Design review of a helical minibinder against a HicA family toxin

The target was a HicA family addiction module toxin from unclassified Candidatus Riflebacteria, and the sequence used may be a single domain of it.

Target sequence: MTKVPRITAKELISVLEKMGFKQIRQTGSHRIFRNEHGVRATVPDHPGKIIHPKIIKTILQDTDLQLEDFIKLI

Starting design: MTIPELMREVRRFIENLPSMTLSSVKRAYNEVIDGVMAAEEEVIRTGDEELRRQFRALDKLVDRLIHAIFEWIDNQ

The two are predicted to dock like this:
């Protein structure tokens, strides 16, 4: 069973950008991204903190990306 | 929709969150973000200080919604 990686907001944002997401808004500590298909992702940007795994799981569900393919983009 | 109306919708969203499905949360969240972006465009276009004040309050409330959604997801 492949585990969801423990990555920071900076690392997740880098992966989202590789997946074609662009930031469309920042609300407080949250950055909101969208890709060309209209899929959105919200990232809590607290420097140095590890992104909660359920946030990554939600992104994978919304993009239909396999976890192993996500990991290759880190 | 006016900023006060959107804020009332966001408060209702936060209150109703425990009874919502994941798909309805995603849909409602996207609608809120669309409304926020439209409101920001209006603030920028008009330069209206009252509208800017309302937008800052809206922005704080949406930040609270996002925290509530992540907490709700964590409890699913």
């Amino acid at each position: 069973m492949t585990k969801v990686p423990r990555i920071t907001a900076k690392e997740l944002i880098s992966v989202l950008e590789k997946m074609g997401f662009k930031q469309i808004r920042q609300t407080g500590s949250h950055r909101i991204f969208r890709n060309e298909h209209g899929v959105r992702a919200t990232v809590p940007d607290h420097p140095g903190k590890i992104i909660h795994p359920k946030i990554i799981k939600t992104i994978l569900q919304d993009t239909d990306l396999q976890l192993e393919d996500f990991i290759k983009l880190i | 929709m006016t900023i006060p109306e959107l804020m009332r919708e966001v408060r209702r969203f936060i209150e109703n969150l425990p009874s919502m499905t994941l798909s309805s949360v995603k849909r409602a969240y996207n609608e809120v973000i669309d409304g926020v972006m439209a409101a920001e465009e209006e603030v920028i276009r008009t330069g209206d200080e009252e509208l800017r004040r309302q937008f800052r309050a809206l922005d704080k409330l949406v930040d609270r919604l996002i925290h509530a959604i992540f907490e709700w997801i964590d409890n699913q």

The 76-residue binder lay against the target with its second and third helices. Binder K26 formed a salt bridge with target D62, binder D34 with target R40, and binder E40 and D59 with target R25. Binder Y29 hydrogen-bonded to target T42, while binder F70 packed against target H30, T42, P44 and I55.

Every structure and outcome here came from computer prediction, with no laboratory measurement. Each variant carried binder mutations made on the template, meaning the best design so far, and was compared with it.

Variant 1. V36L scored below the template, still the starting design. In helix 2, valine had rested on target R25, whereas the longer leucine met target T27, and binder H67 lost contact with target H30. The smaller side chain may have fitted better beside the arginine.

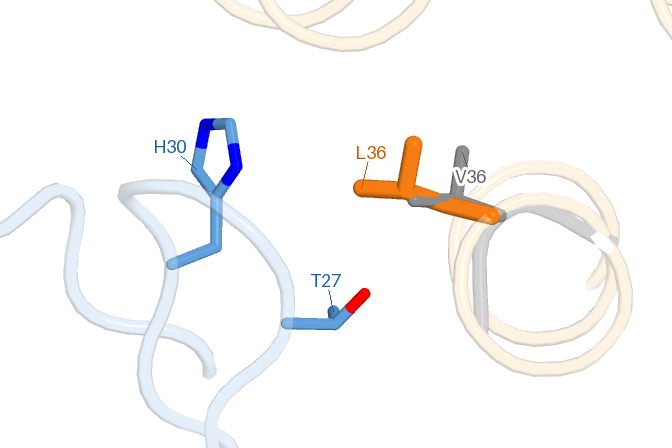
V36L near target T27 and H30, with the old binder laid onto the new pose, the old side chain gray, the new one orange and target residues blue. The close-ups each come from a single predicted structure, whose polar contacts are dashed; the discussion ignores those that don't recur across predictions.

Variant 2. I66E lowered computed binding. This helix 3 isoleucine had packed on target T27 and H30; glutamate hydrogen-bonded to that histidine and packed on it and target P44. The pose shifted, and binder Y29 lost its bond to target T42. A charge in this packing position probably disturbed the fit.

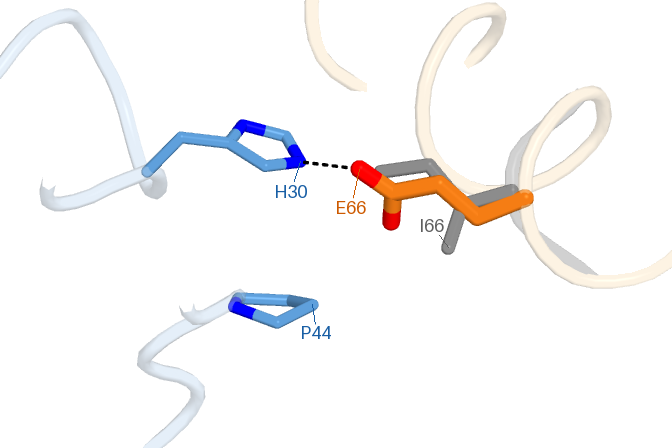
I66E with target H30 and P44, the old binder laid onto the new pose.

Variant 3. With M37F, in helix 2, computed binding went down. Phenylalanine touched target I24 as methionine had, but binder V62 and I66 came away from target T27, and binder H67 from target H30. The rigid ring may have unsettled the neighboring helix.

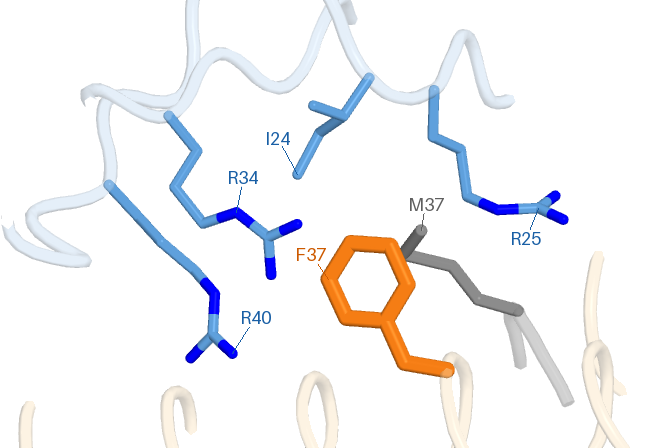
M37F with target I24, R25, R34 and R40.

Variant 4. D34Y scored far below the template. The helix 2 aspartate had paired with target R40, a salt bridge that neutral, bulky tyrosine cannot make. No reliable pose emerged, so blaming the lost charge or added bulk remains an inference.

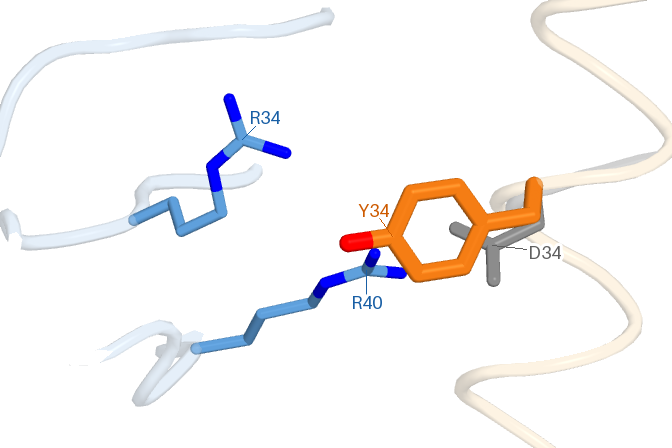
D34Y laid onto the earlier design's pose, with target R34 and R40.

Variant 5. F70W sent computed binding sharply down. Phenylalanine had sat among target H30, T42, P44 and I55, and with tryptophan the binder could not be placed with confidence. The larger ring system was plausibly too big for that pocket.

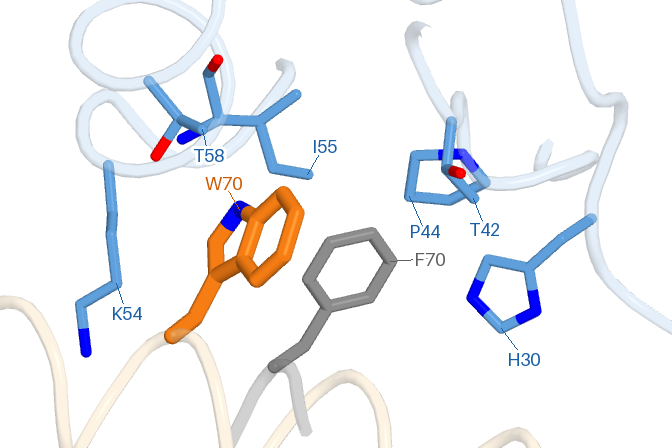
F70W with target H30, T42, P44 and I55.

Variant 6. D34Y with D59E also scored far below the template. The aspartates had formed salt bridges with target R40 and R25, respectively, and the new pose was uncertain. Since D34Y alone had caused a large drop, this revealed little about glutamate at binder position 59.

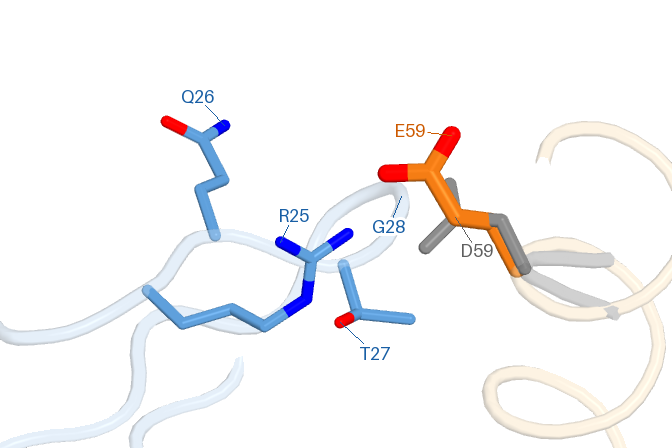
D59E laid onto the earlier design's pose, with target R25, T27 and G28.

Variant 7. H67S scored above the template and replaced it. The helix 3 histidine had leaned on target H30, which serine only grazed, while binder D63 gained contact with target G28. Removing bulk may have let the helix settle against that target loop.

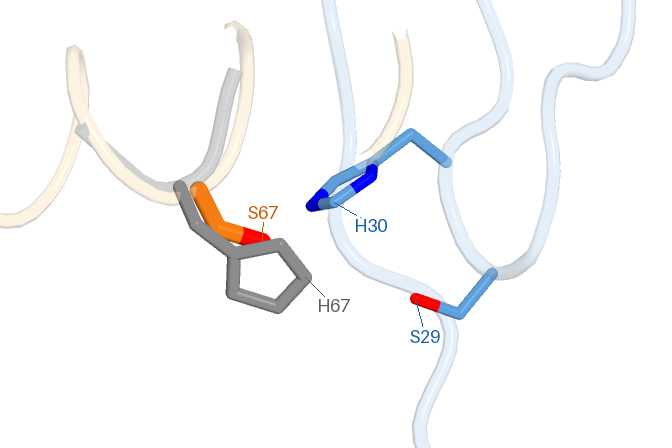
H67S with target S29 and H30.

Variant 8. K26E brought a steep fall in computed binding. The helix 2 lysine had paired with target D62, and the charge reversal left no dependable pose. Replacing an attraction with repulsion between two acids was the likely cause.

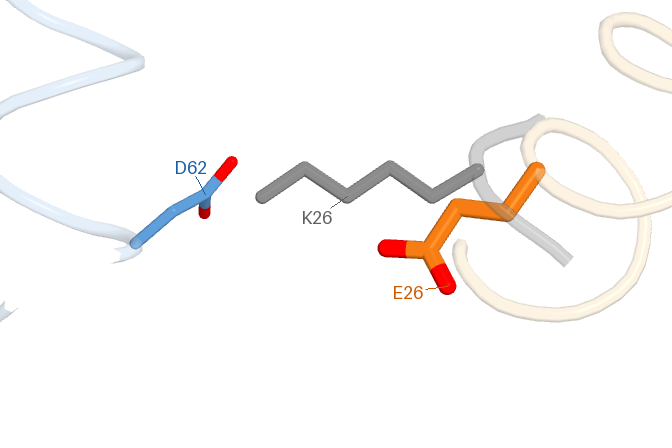
K26E with target D62.

Variant 9. I33E raised computed binding and joined H67S in the template. In helix 2, isoleucine had packed on target I32; glutamate instead formed a salt bridge with target R25 and lay against target R40. Binder N30 gained a hydrogen bond to target R40, and binder D59 a backbone hydrogen bond with target T27. An acid seemed to suit this arginine-rich patch, even though binder E40 lost its bridge to target R25 and binder V62 and I66 left target T27.

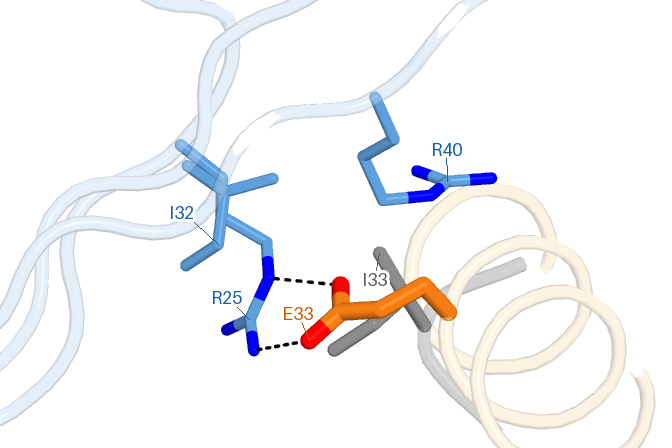
I33E with target R25, I32 and R40.

Variant 10. N30D with F70M scored far below the template. Asparagine had hydrogen-bonded to target R40, and phenylalanine had filled the pocket by target P44 and I55. The model gave no trustworthy pose, and neither mutation was tried alone, so the loss could not be assigned to either.

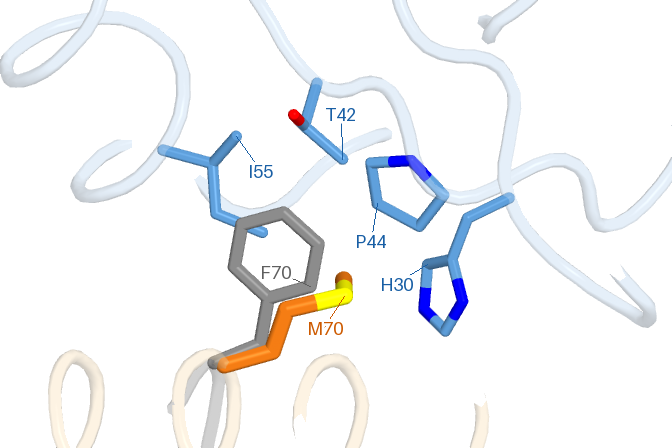
F70M laid onto the earlier design's pose, with target H30, T42, P44 and I55.

Variant 11. F70L cut computed binding heavily. Leucine kept contact with target P44 and I55 but no longer reached target H30 or T42. Hydrogen bonds from binder Y29 to target T42 and from binder D59 to target T27 also disappeared. Together with F70W, this suggested that the pocket needed phenylalanine's size and flat shape as well as its hydrophobicity.

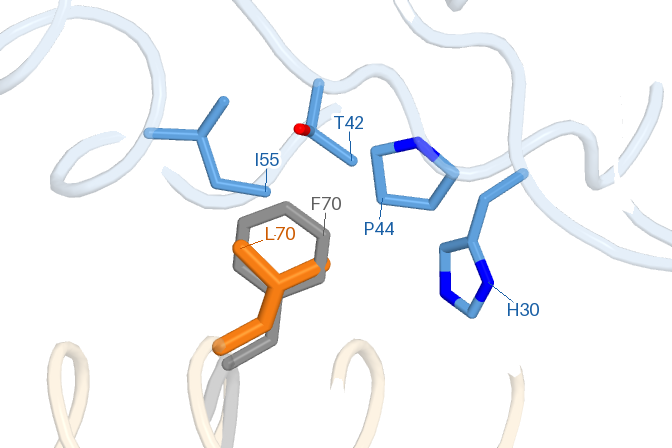
F70L with target H30, T42, P44 and I55.

Variant 12. D63N with D74V, both in helix 3, scored far above the template and became the new one. Asparagine kept the packing on target T27 and hydrogen bond to target H30, but gave up aspartate's contacts with target G28 and S29. Valine preserved the contact with target H52 and backbone hydrogen bond with target K54, and added packing on target I55. Binder I73 also reached target T58. Better hydrophobic packing or the removal of charges may have helped, but neither mutation was tested separately.

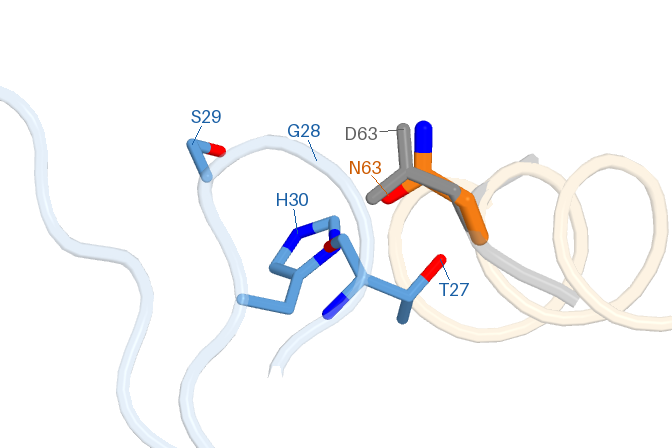
D63N with target T27, G28, S29 and H30.

Variant 13. Computed binding went down with V36P. Proline scarcely reached target R25, where valine had packed, and binder K26 lost its packing on target D62. Proline may also have strained helix 2. Both replacements tried here had given up valine's packing on the arginine.

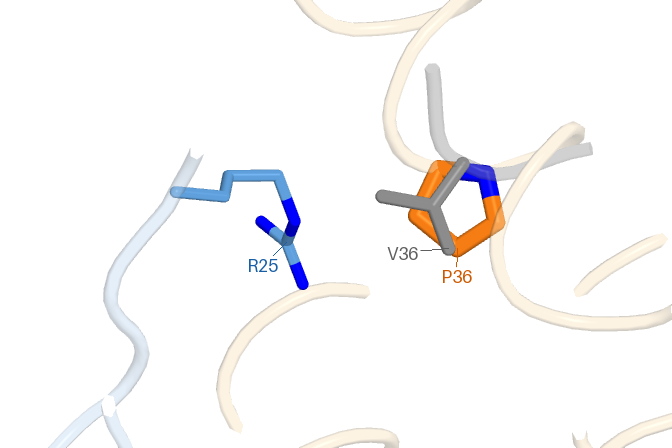
V36P with target R25.

Variant 14. D59T with V62F, both in helix 3, scored below the template. Threonine lost aspartate's salt bridge to target R25 and hydrogen bonds with target T27. Valine had only brushed target R25, whereas phenylalanine packed on target T27 and I32. Binder E33 also switched its salt bridge from target R25 to target R34. The new packing may not have repaid the lost polar contacts, though the two effects could not be separated.

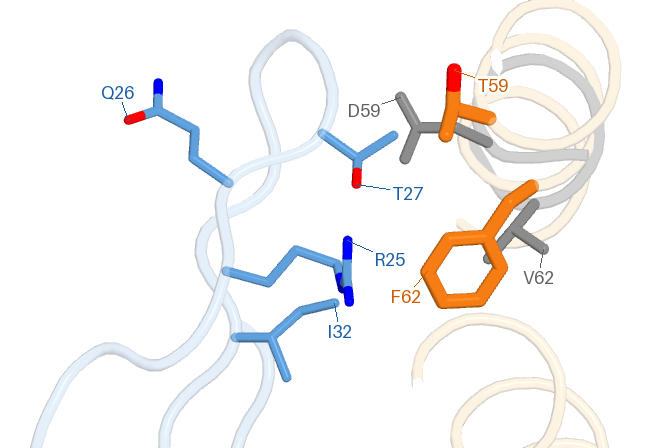
D59T and V62F with target R25, T27 and I32.

Variant 15. I73L left computed binding about level and was not kept. Near the end of helix 3, isoleucine had packed on target K54 and T58, and leucine packed on target I55 and T58. The position appeared to tolerate either hydrophobic shape.

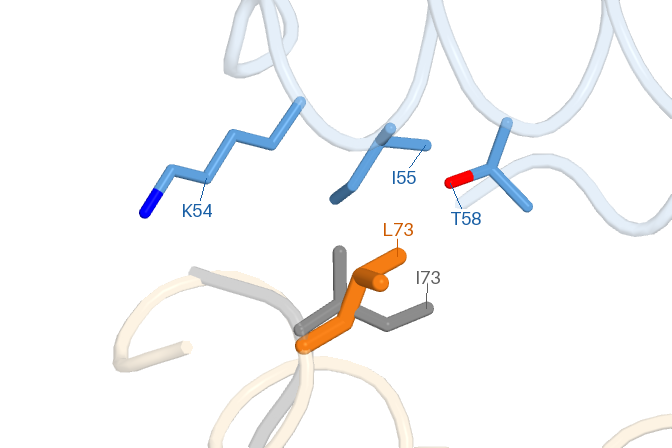
I73L with target K54, I55 and T58.

Variant 16. E33D scored below the template. Aspartate kept glutamate's salt bridge to target R25 and added bridges to target R34 and R40. However, binder D59 lost its bridge to target R25, and binder Y29 its hydrogen bond to target T42. The shorter acid may have drawn the arginines into an arrangement that suited the rest of the interface less well.

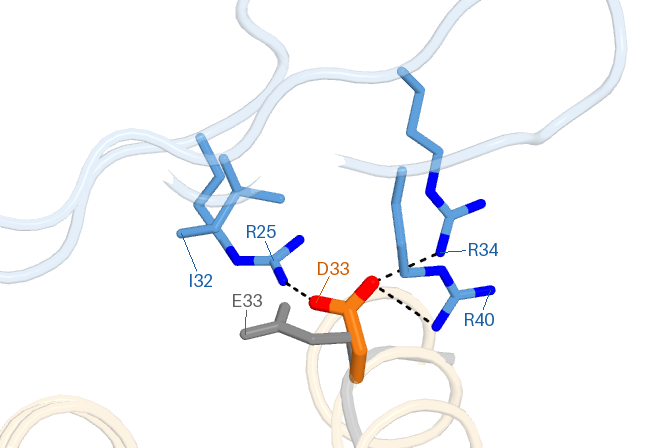
E33D with target R25, R34 and R40.

The best design overall was variant 12, carrying I33E, D63N, H67S and D74V. It scored far above the starting design, and its interface was predicted with confidence.

Final design: MTIPELMREVRRFIENLPSMTLSSVKRAYNEVEDGVMAAEEEVIRTGDEELRRQFRALDKLVNRLISAIFEWIVNQ

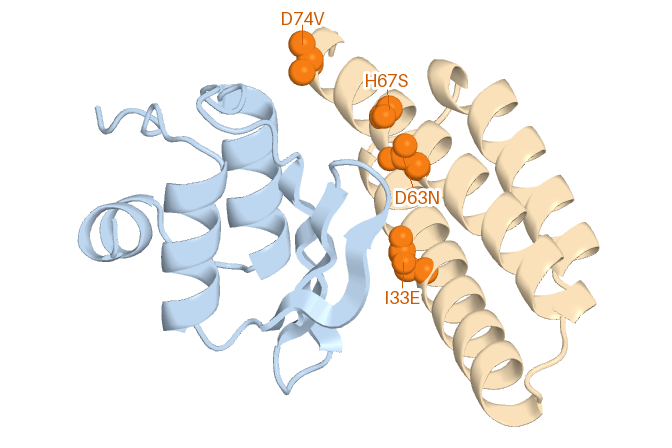
The whole final complex, with the target pale blue, the binder pale orange and the side chains that differ from the start as orange spheres.

Against this target, the predictions favored acids facing the arginines: binder E33 and D59 at target R25, and binder D34 at target R40, with glutamate preferred to aspartate at position 33. They also favored a positive binder K26 opposite target D62 and a compact binder V36 against target R25. Binder Y29's hydrogen bond to target T42 looked worth preserving, since variants seen to lose it scored lower.

On helix 3, the predictions favored phenylalanine at binder position 70, in the pocket of target H30, T42, P44 and I55. Around it they favored hydrophobic I66, small S67, isoleucine or leucine at 73, and N63 and V74 as a pair. The binder changes to avoid were reversing the charge at 26, charging 66, resizing 70, adding bulk at 34, 36 or 37, and placing proline at 36. Extra contacts did not reliably raise computed binding when they came at the expense of established ones.